Q: The target is a bacterial type II toxin-antitoxin system RelE/ParE family toxin.

Target sequence: MMKLRINSIVAEDLKKMKEYIAEDNEEMAVKTIQEIYARIENIQQLPYMGSELAKRVSFRTDYKYVICGNYVVLYKIGKEYVEIYRVVNRHQDITKIF

Starting nanobody, numbered sequentially: QVQLQESGGGLVQAGGSLRLSCAASGGITRLNAMGWFRQAPGKEREFVAASLWLGGSTYYADSVRGRFTISRDNAKNTVYLEMNSLKPEDTAVYYCAADLLTIEGARNEEDYEFWGQGTQVTVSS

Folding the sequences together gives this model.
């Protein structure tokens, strides 16, 4: 199992996501975060199963992604680490994140 | 509501060992940060140890490194603190703390939303 590294900006992404969902449903906000964490564990265990971002954008990139409900987990497979880069709304223009 | 329940505190002679447990309940199954703080009489509460679920990182205060070991049983949603080579200065109320969102660091009280009621550890000489 590869080592997991989580970019520090993900903490802010998750905080904003929790605050946004909790405006309508605090229980759903917590559940969504827990589902994101489960998906990150899956990425660590099977990092190559995610989709290639390069197939959805006009620039070269080695980032991968998985979809979790209304959110996308962006990550990259390195030599020793799987790095979780961002967790963002799936309807957001992903090209603007870079 | 997340509730944290500590157990395993008590009276022990210097050089002895104790194992603290903290079980989380209330419907949250993935509390990413779980850790321990302690407060001796007349002192500020201080960090002892923390464990992050994602990535598996652990952190220790310098005063306990090498003597205390933090571990987790994620299936039971429980964190443990194995305390060895106890000293009278380890006497304190030990608090379990947890947070859903903390993914790095986890050394400050502000990193934790949920707190237990505390369990007394007394180390006699």
């Amino acid at each position: 199992m590869m080592k997991l590294r989580i970019n520090s900006i993900v903490a802010e992404d998750l905080k904003k996501m929790k605050e946004y969902i909790a405006e309508d449903n605090e229980e759903m906000a917590v559940k969504t975060i827990q589902e994101i964490y489960a998906r990150i564990e899956n990425i660590q265990q099977l990092p190559y199963m995610g989709s290639e971002l390069a197939k959805r954008v006009s620039f070269r990139t080695d980032y991968k992604y998985v979809i979790c409900g209304n959110y996308v987990v962006l990550y990259k497979i390195g030599k020793e680490y799987v790095e979780i880069y961002r967790v963002v709304n799936r309807h957001q223009d992903i090209t603007k994140i870079f | 509501q997340v509730q944290l329940q500590e157990s395993g505190g008590g009276l022990v002679q210097a050089g002895g060992s104790l194992r603290l447990s903290c079980a989380a309940s209330g419907g949250i199954t993935r509390l990413n940060a779980m850790g321990w703080f302690r407060q001796a009489p007349g002192k500020e509460r201080e960090f002892v140890a923390a464990s992050l679920w994602l990535g598996g990182s652990t952190y220790y205060a310098d005063s306990v490194r090498g003597r205390f070991t933090i571990s987790r049983d994620n299936a039971k949603n429980t964190v443990y603190l194995e305390m060895n080579s106890l000293k009278p200065e380890d006497t304190a109320v030990y608090y379990c703390a947890a947070d859903l969102l903390t993914i790095e660091g986890a050394r400050n009280e502000e990193d934790y939303e949920f707190w237990g009621q505390g369990t007394q550890v007394t180390v006699s000489s």

A: Every structure and binding effect here is computed, not measured.

Q: Does the I103L, E104D mutant bind more tightly than the starting nanobody?

A: Yes, more tightly, by prediction. In CDR3, Leu103 keeps isoleucine's contacts with the target's helical Val10 and Ala11 but trades Ile6 for Tyr37. The shorter Asp104 loses contact with target Ser8. Leucine's shape may fit better, though the two changes cannot be separated. This mutant becomes the incumbent, the design to beat.

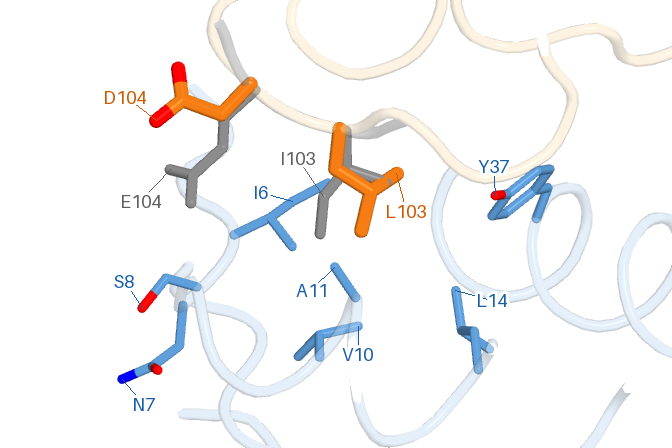
I103L and E104D near target Ser8, Val10, Ala11 and Tyr37, with old side chains gray, new ones orange and target residues blue. Each close-up shows one of several predicted models, with close polar atoms joined by dashes; the description keeps to bonds found in a majority of the models.

Q: True or false: N32Y with L103M would cost the incumbent some binding.

A: True, much of its predicted binding is lost. In CDR1, Tyr32 keeps the contact with target Tyr37 and adds Ile6, but Met103 holds only Ala11. Flexible methionine may fill that hydrophobic patch poorly.

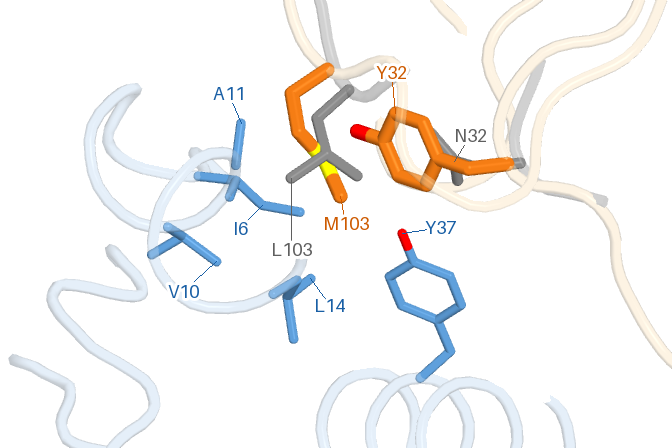
N32Y and L103M near target Ile6, Ala11 and Tyr37.

Q: Is W53R with A106P harmful or helpful?

A: Helpful, in the model. In CDR2, Trp53 packs against and hydrogen-bonds to target Glu41, whereas Arg53 forms a salt bridge with it. The binder's Thr29 gains a hydrogen bond to target Gln34, although its leucines lose some contacts. Charge pairing plausibly helps, but Pro106, with no steady target contact, might contribute by stiffening CDR3. Both changes join the incumbent.

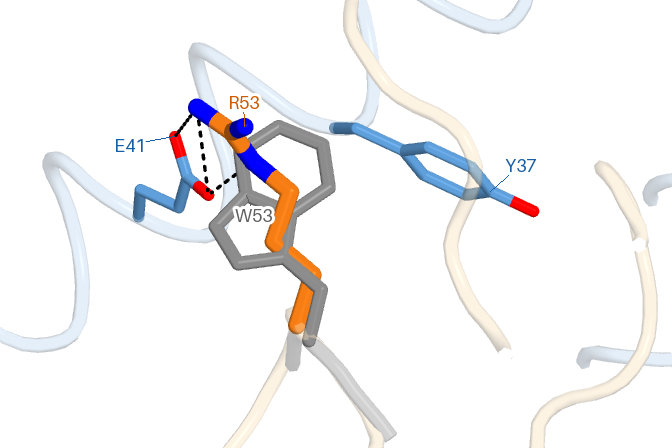
W53R beside target Tyr37 and Glu41.

Q: Does binding survive R30L with R53G intact?

A: No, it is predicted to weaken greatly. The binder's Arg30 in CDR1 lies along the target helix at Gln34, Tyr37 and Ala38 and pairs with Glu41. Leu30 keeps only Tyr37, and Gly53 hardly reaches Glu41. Losing both salt bridges probably explains much of the drop.

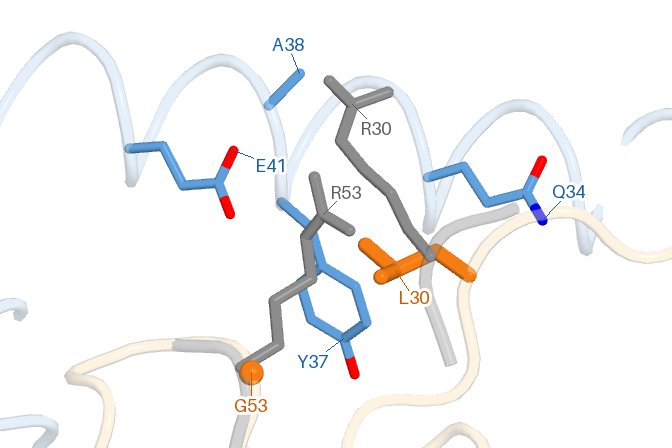
R30L and R53G against target Gln34, Tyr37, Ala38 and Glu41.

Q: Should I expect R53K with L103V to leave binding intact, or change it?

A: Expect a large change for the worse. Lys53 still pairs with target Glu41, and Val103 trades Val10 for Ile6. The binder's Thr29 loses both hydrogen bonds to target Gln34. Keeping the charge evidently does not suffice in this combination.

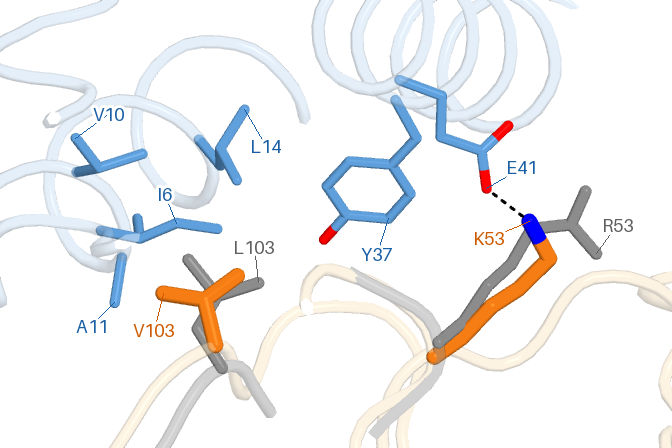
R53K and L103V with target Ile6, Val10 and Glu41.

Q: Is G27K with R53Y likely to strengthen binding?

A: No, it probably weakens it. Lys27 in CDR1 only grazes target Glu27 and Gln34. Tyr53 packs against and hydrogen-bonds to target Glu41, but a neutral ring may be a poorer partner for that carboxylate than arginine.

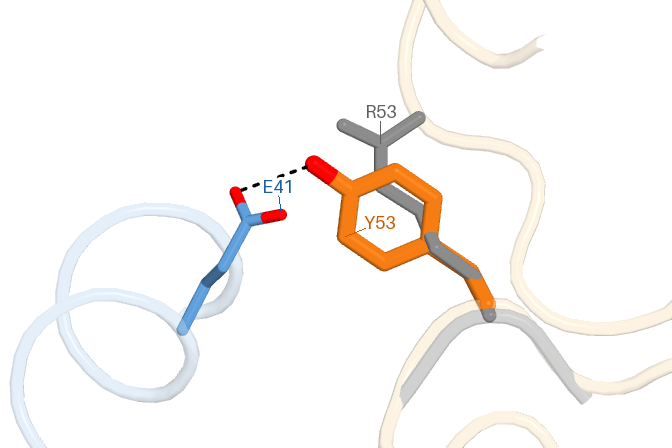
R53Y beside target Glu41.

Q: Does the R53E, G55L mutant bind more tightly than the incumbent?

A: No, far less tightly, by prediction. Glu53 puts a negative charge beside target Glu41, presumably turning attraction into repulsion. Leu55 in CDR2 gains contact with Ile6 on the target's strand, but the binder's Thr29 loses its hydrogen bonds to Gln34.

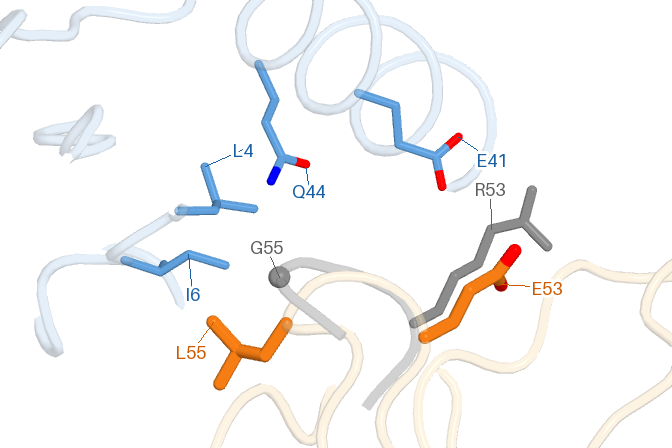
R53E and G55L near target Leu4, Ile6 and Glu41.

Q: True or false: R53W with L103I would cost some binding.

A: True, and the computed loss is large. Both starting residues return: Trp53 hydrogen-bonds to target Glu41 in place of the salt bridge, and Ile103 loses target Tyr37. Asp104 and Pro106 remain, which suggests that Arg53, Leu103 or both underlie the earlier gains.

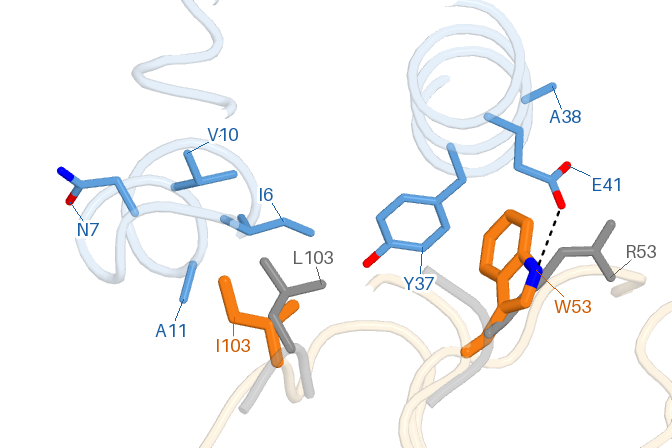
R53W and L103I with target Val10, Ala11, Tyr37 and Glu41.

Q: Is R30K with R53A harmful or helpful?

A: Very harmful, in the model. Lys30 merely brushes target Gln34, and Ala53 makes no steady contact, so neither pairs with Glu41. Despite its charge, lysine does not reproduce arginine's packing along the helix here.

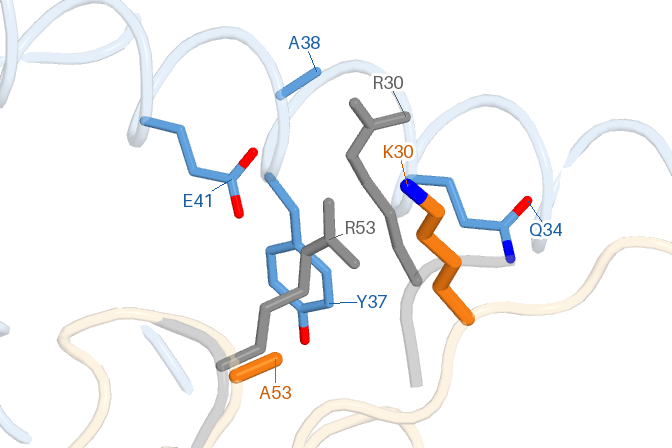
R30K and R53A against target Gln34, Tyr37 and Glu41.

Q: Does binding survive L54H with L103I intact?

A: No, predicted binding falls sharply, and the mutant has no reliable placement on the target. The incumbent's Leu54 in CDR2 nestles among target Ile6, Tyr37, Ile40 and Glu41. Polar histidine may suit that largely hydrophobic site badly, though Ile103 could share the blame.

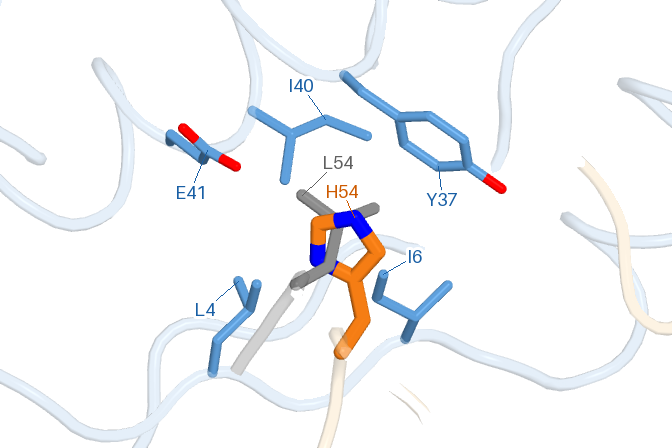
L54H among target Ile6, Tyr37, Ile40 and Glu41.

Q: Should I expect R30I with L101T to leave binding intact, or change it?

A: Expect it to become much worse. The binding position is too uncertain to read new contacts. Isoleucine cannot make Arg30's salt bridge, and small, polar threonine probably cannot replace the packing of CDR3's Leu101 against target Lys18 and Ile33.

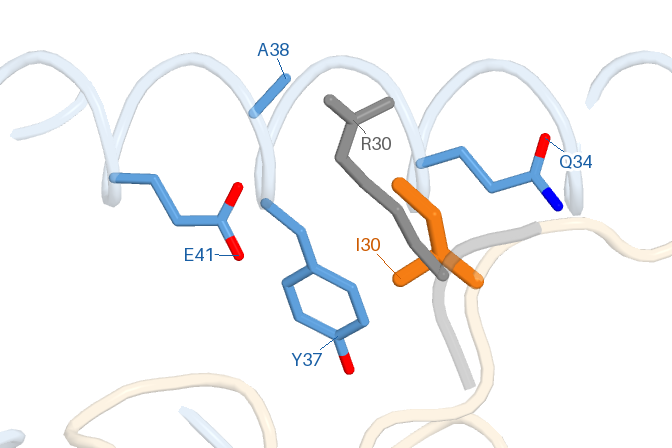
R30I near target Gln34, Tyr37, Ala38 and Glu41.

Q: Is L101W with L103F likely to strengthen binding?

A: No, it probably weakens it greatly. Both rings reach target Leu14, and Trp101 keeps Lys18 and Ile33, but Phe103 gives up Val10 and Ala11 while gaining Ile6. The added bulk may seat CDR3 less well.

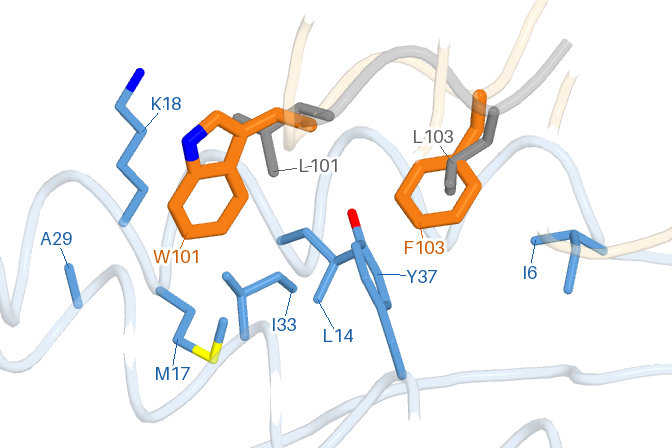
L101W and L103F around target Leu14, Lys18, Ile33 and Tyr37.

Q: Does the G27I, L101E mutant bind more tightly than the incumbent?

A: No, it is modelled as binding far less tightly. Ile27, like glycine, scarcely meets target Gln34. Glu101 gains a salt bridge with target Lys18 but loses Ile33, suggesting that the charge pair cannot replace hydrophobic packing here.

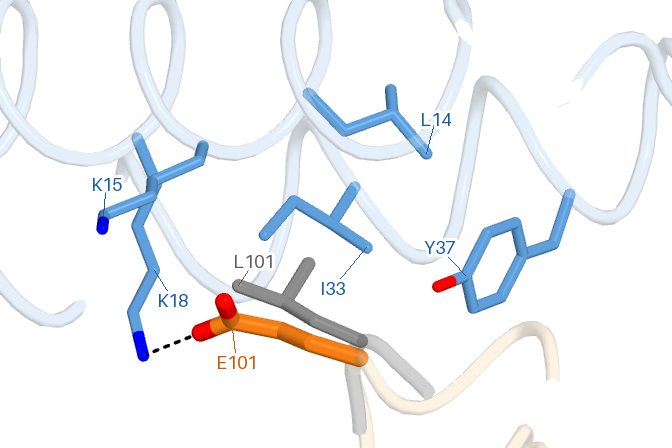
L101E near target Lys18 and Ile33.

Q: True or false: L54V with L103Y would cost some binding.

A: True, a great deal, by prediction. The shorter Val54 keeps target Ile6 and Tyr37 but loses Ile40 and Glu41, perhaps underfilling the site. Tyr103 gains Leu14 and a hydrogen bond to Tyr37, while losing Val10.

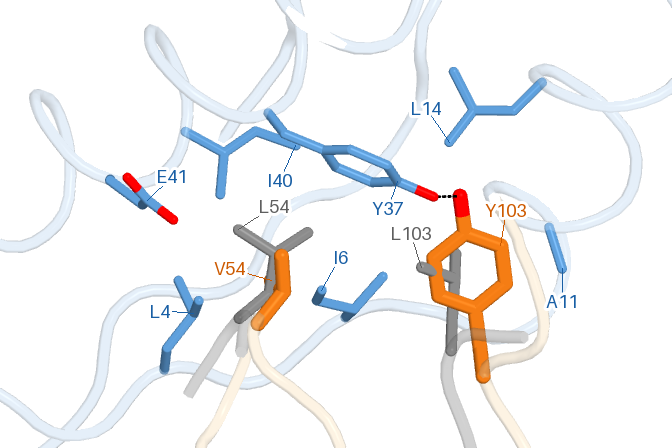
L54V and L103Y with target Ile6, Leu14, Tyr37 and Ile40.

Q: Is N32D with L103R harmful or helpful?

A: It is predicted to be very harmful. Asp32 touches target Tyr37 as asparagine does, but Arg103 loses Val10 and Tyr37 and only skims Ala11. That nonpolar patch probably offers little to a charged side chain.

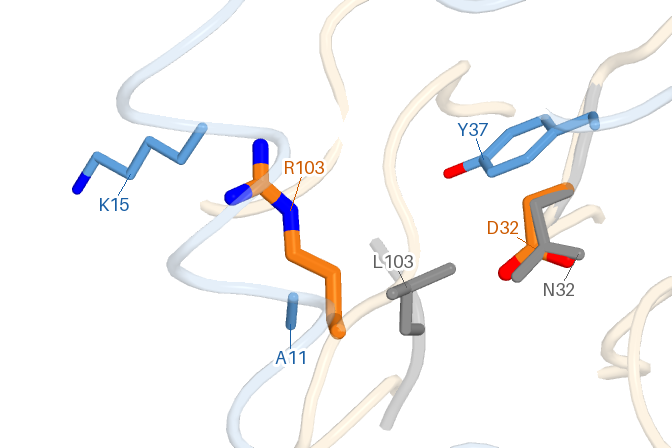
N32D and L103R near target Ala11, Lys15 and Tyr37, with the old binder laid onto the new pose.

Q: Does binding survive R53D with L54D intact?

A: No, computed binding drops steeply, and no convincing arrangement emerges. In the incumbent's pose, both aspartates would lie near target Glu41, inviting repulsion, and Asp54 would bring charge into a hydrophobic site.

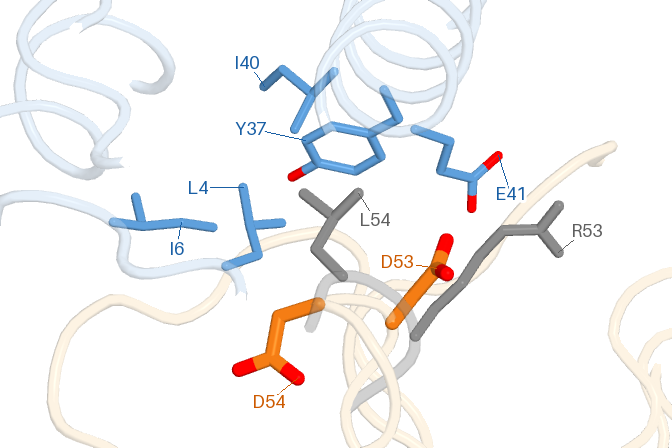
R53D and L54D near target Ile6, Ile40 and Glu41, with the mutant laid onto the earlier design's pose.

Q: Should I expect R53L with L101F to leave binding intact, or change it?

A: Expect a large turn for the worse. Leu53 rests on target Tyr37 and Glu41 without a salt bridge. Phe101 adds target Leu14 and Lys15, but the binder's Leu100 loses Val30 and its Leu103 loses Tyr37. The extra packing apparently cannot offset these losses.

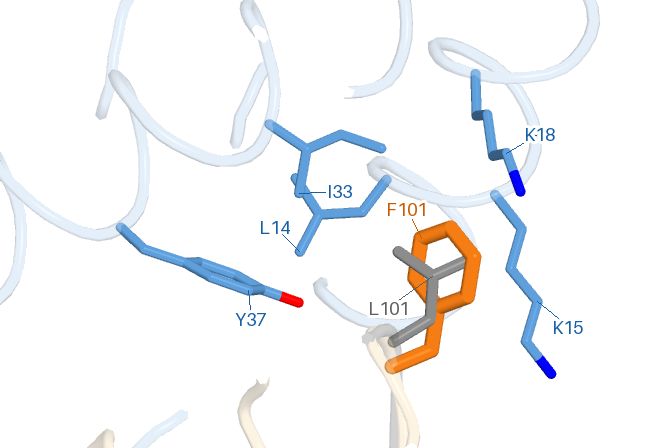
L101F among target Leu14, Lys15, Lys18 and Ile33.

Q: Which design comes out best?

A: The incumbent carrying W53R, I103L, E104D and A106P. It is predicted to bind far better than the start, with moderate confidence in its interface.

Final sequence: QVQLQESGGGLVQAGGSLRLSCAASGGITRLNAMGWFRQAPGKEREFVAASLRLGGSTYYADSVRGRFTISRDNAKNTVYLEMNSLKPEDTAVYYCAADLLTLDGPRNEEDYEFWGQGTQVTVSS

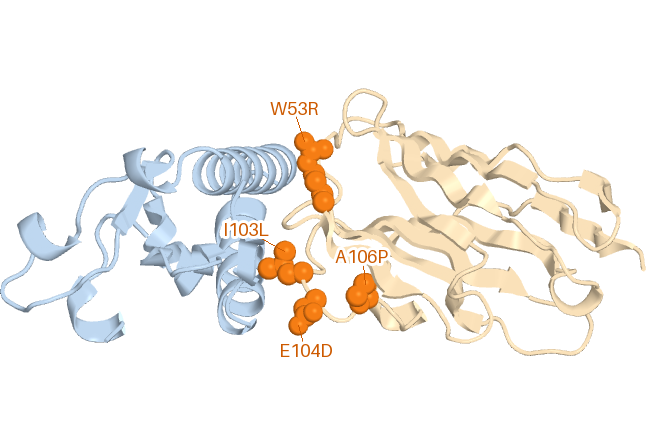
The final complex, with the target pale blue, the binder pale orange and side chains that differ from the start as orange spheres.

Q: What does this target want from a binder?

A: The predictions favor binder arginines at 30 and 53, both paired with target Glu41, and Thr29 hydrogen-bonded to target Gln34. They favor leucines on the hydrophobic surface: Leu54 at target Ile6, Tyr37 and Ile40, Leu101 at Lys18 and Ile33, and Leu103 at Val10, Ala11 and Tyr37. The binder's Leu100, never varied, covers target Val30 and Ile33 and makes a backbone hydrogen bond to Tyr37.

They disfavor acidic residues near target Glu41, replacing either arginine, even with lysine, and making the binder's Leu54, Leu101 or Leu103 polar, smaller or aromatic. Because every mutant carries two changes, each preference for a single position remains an inference.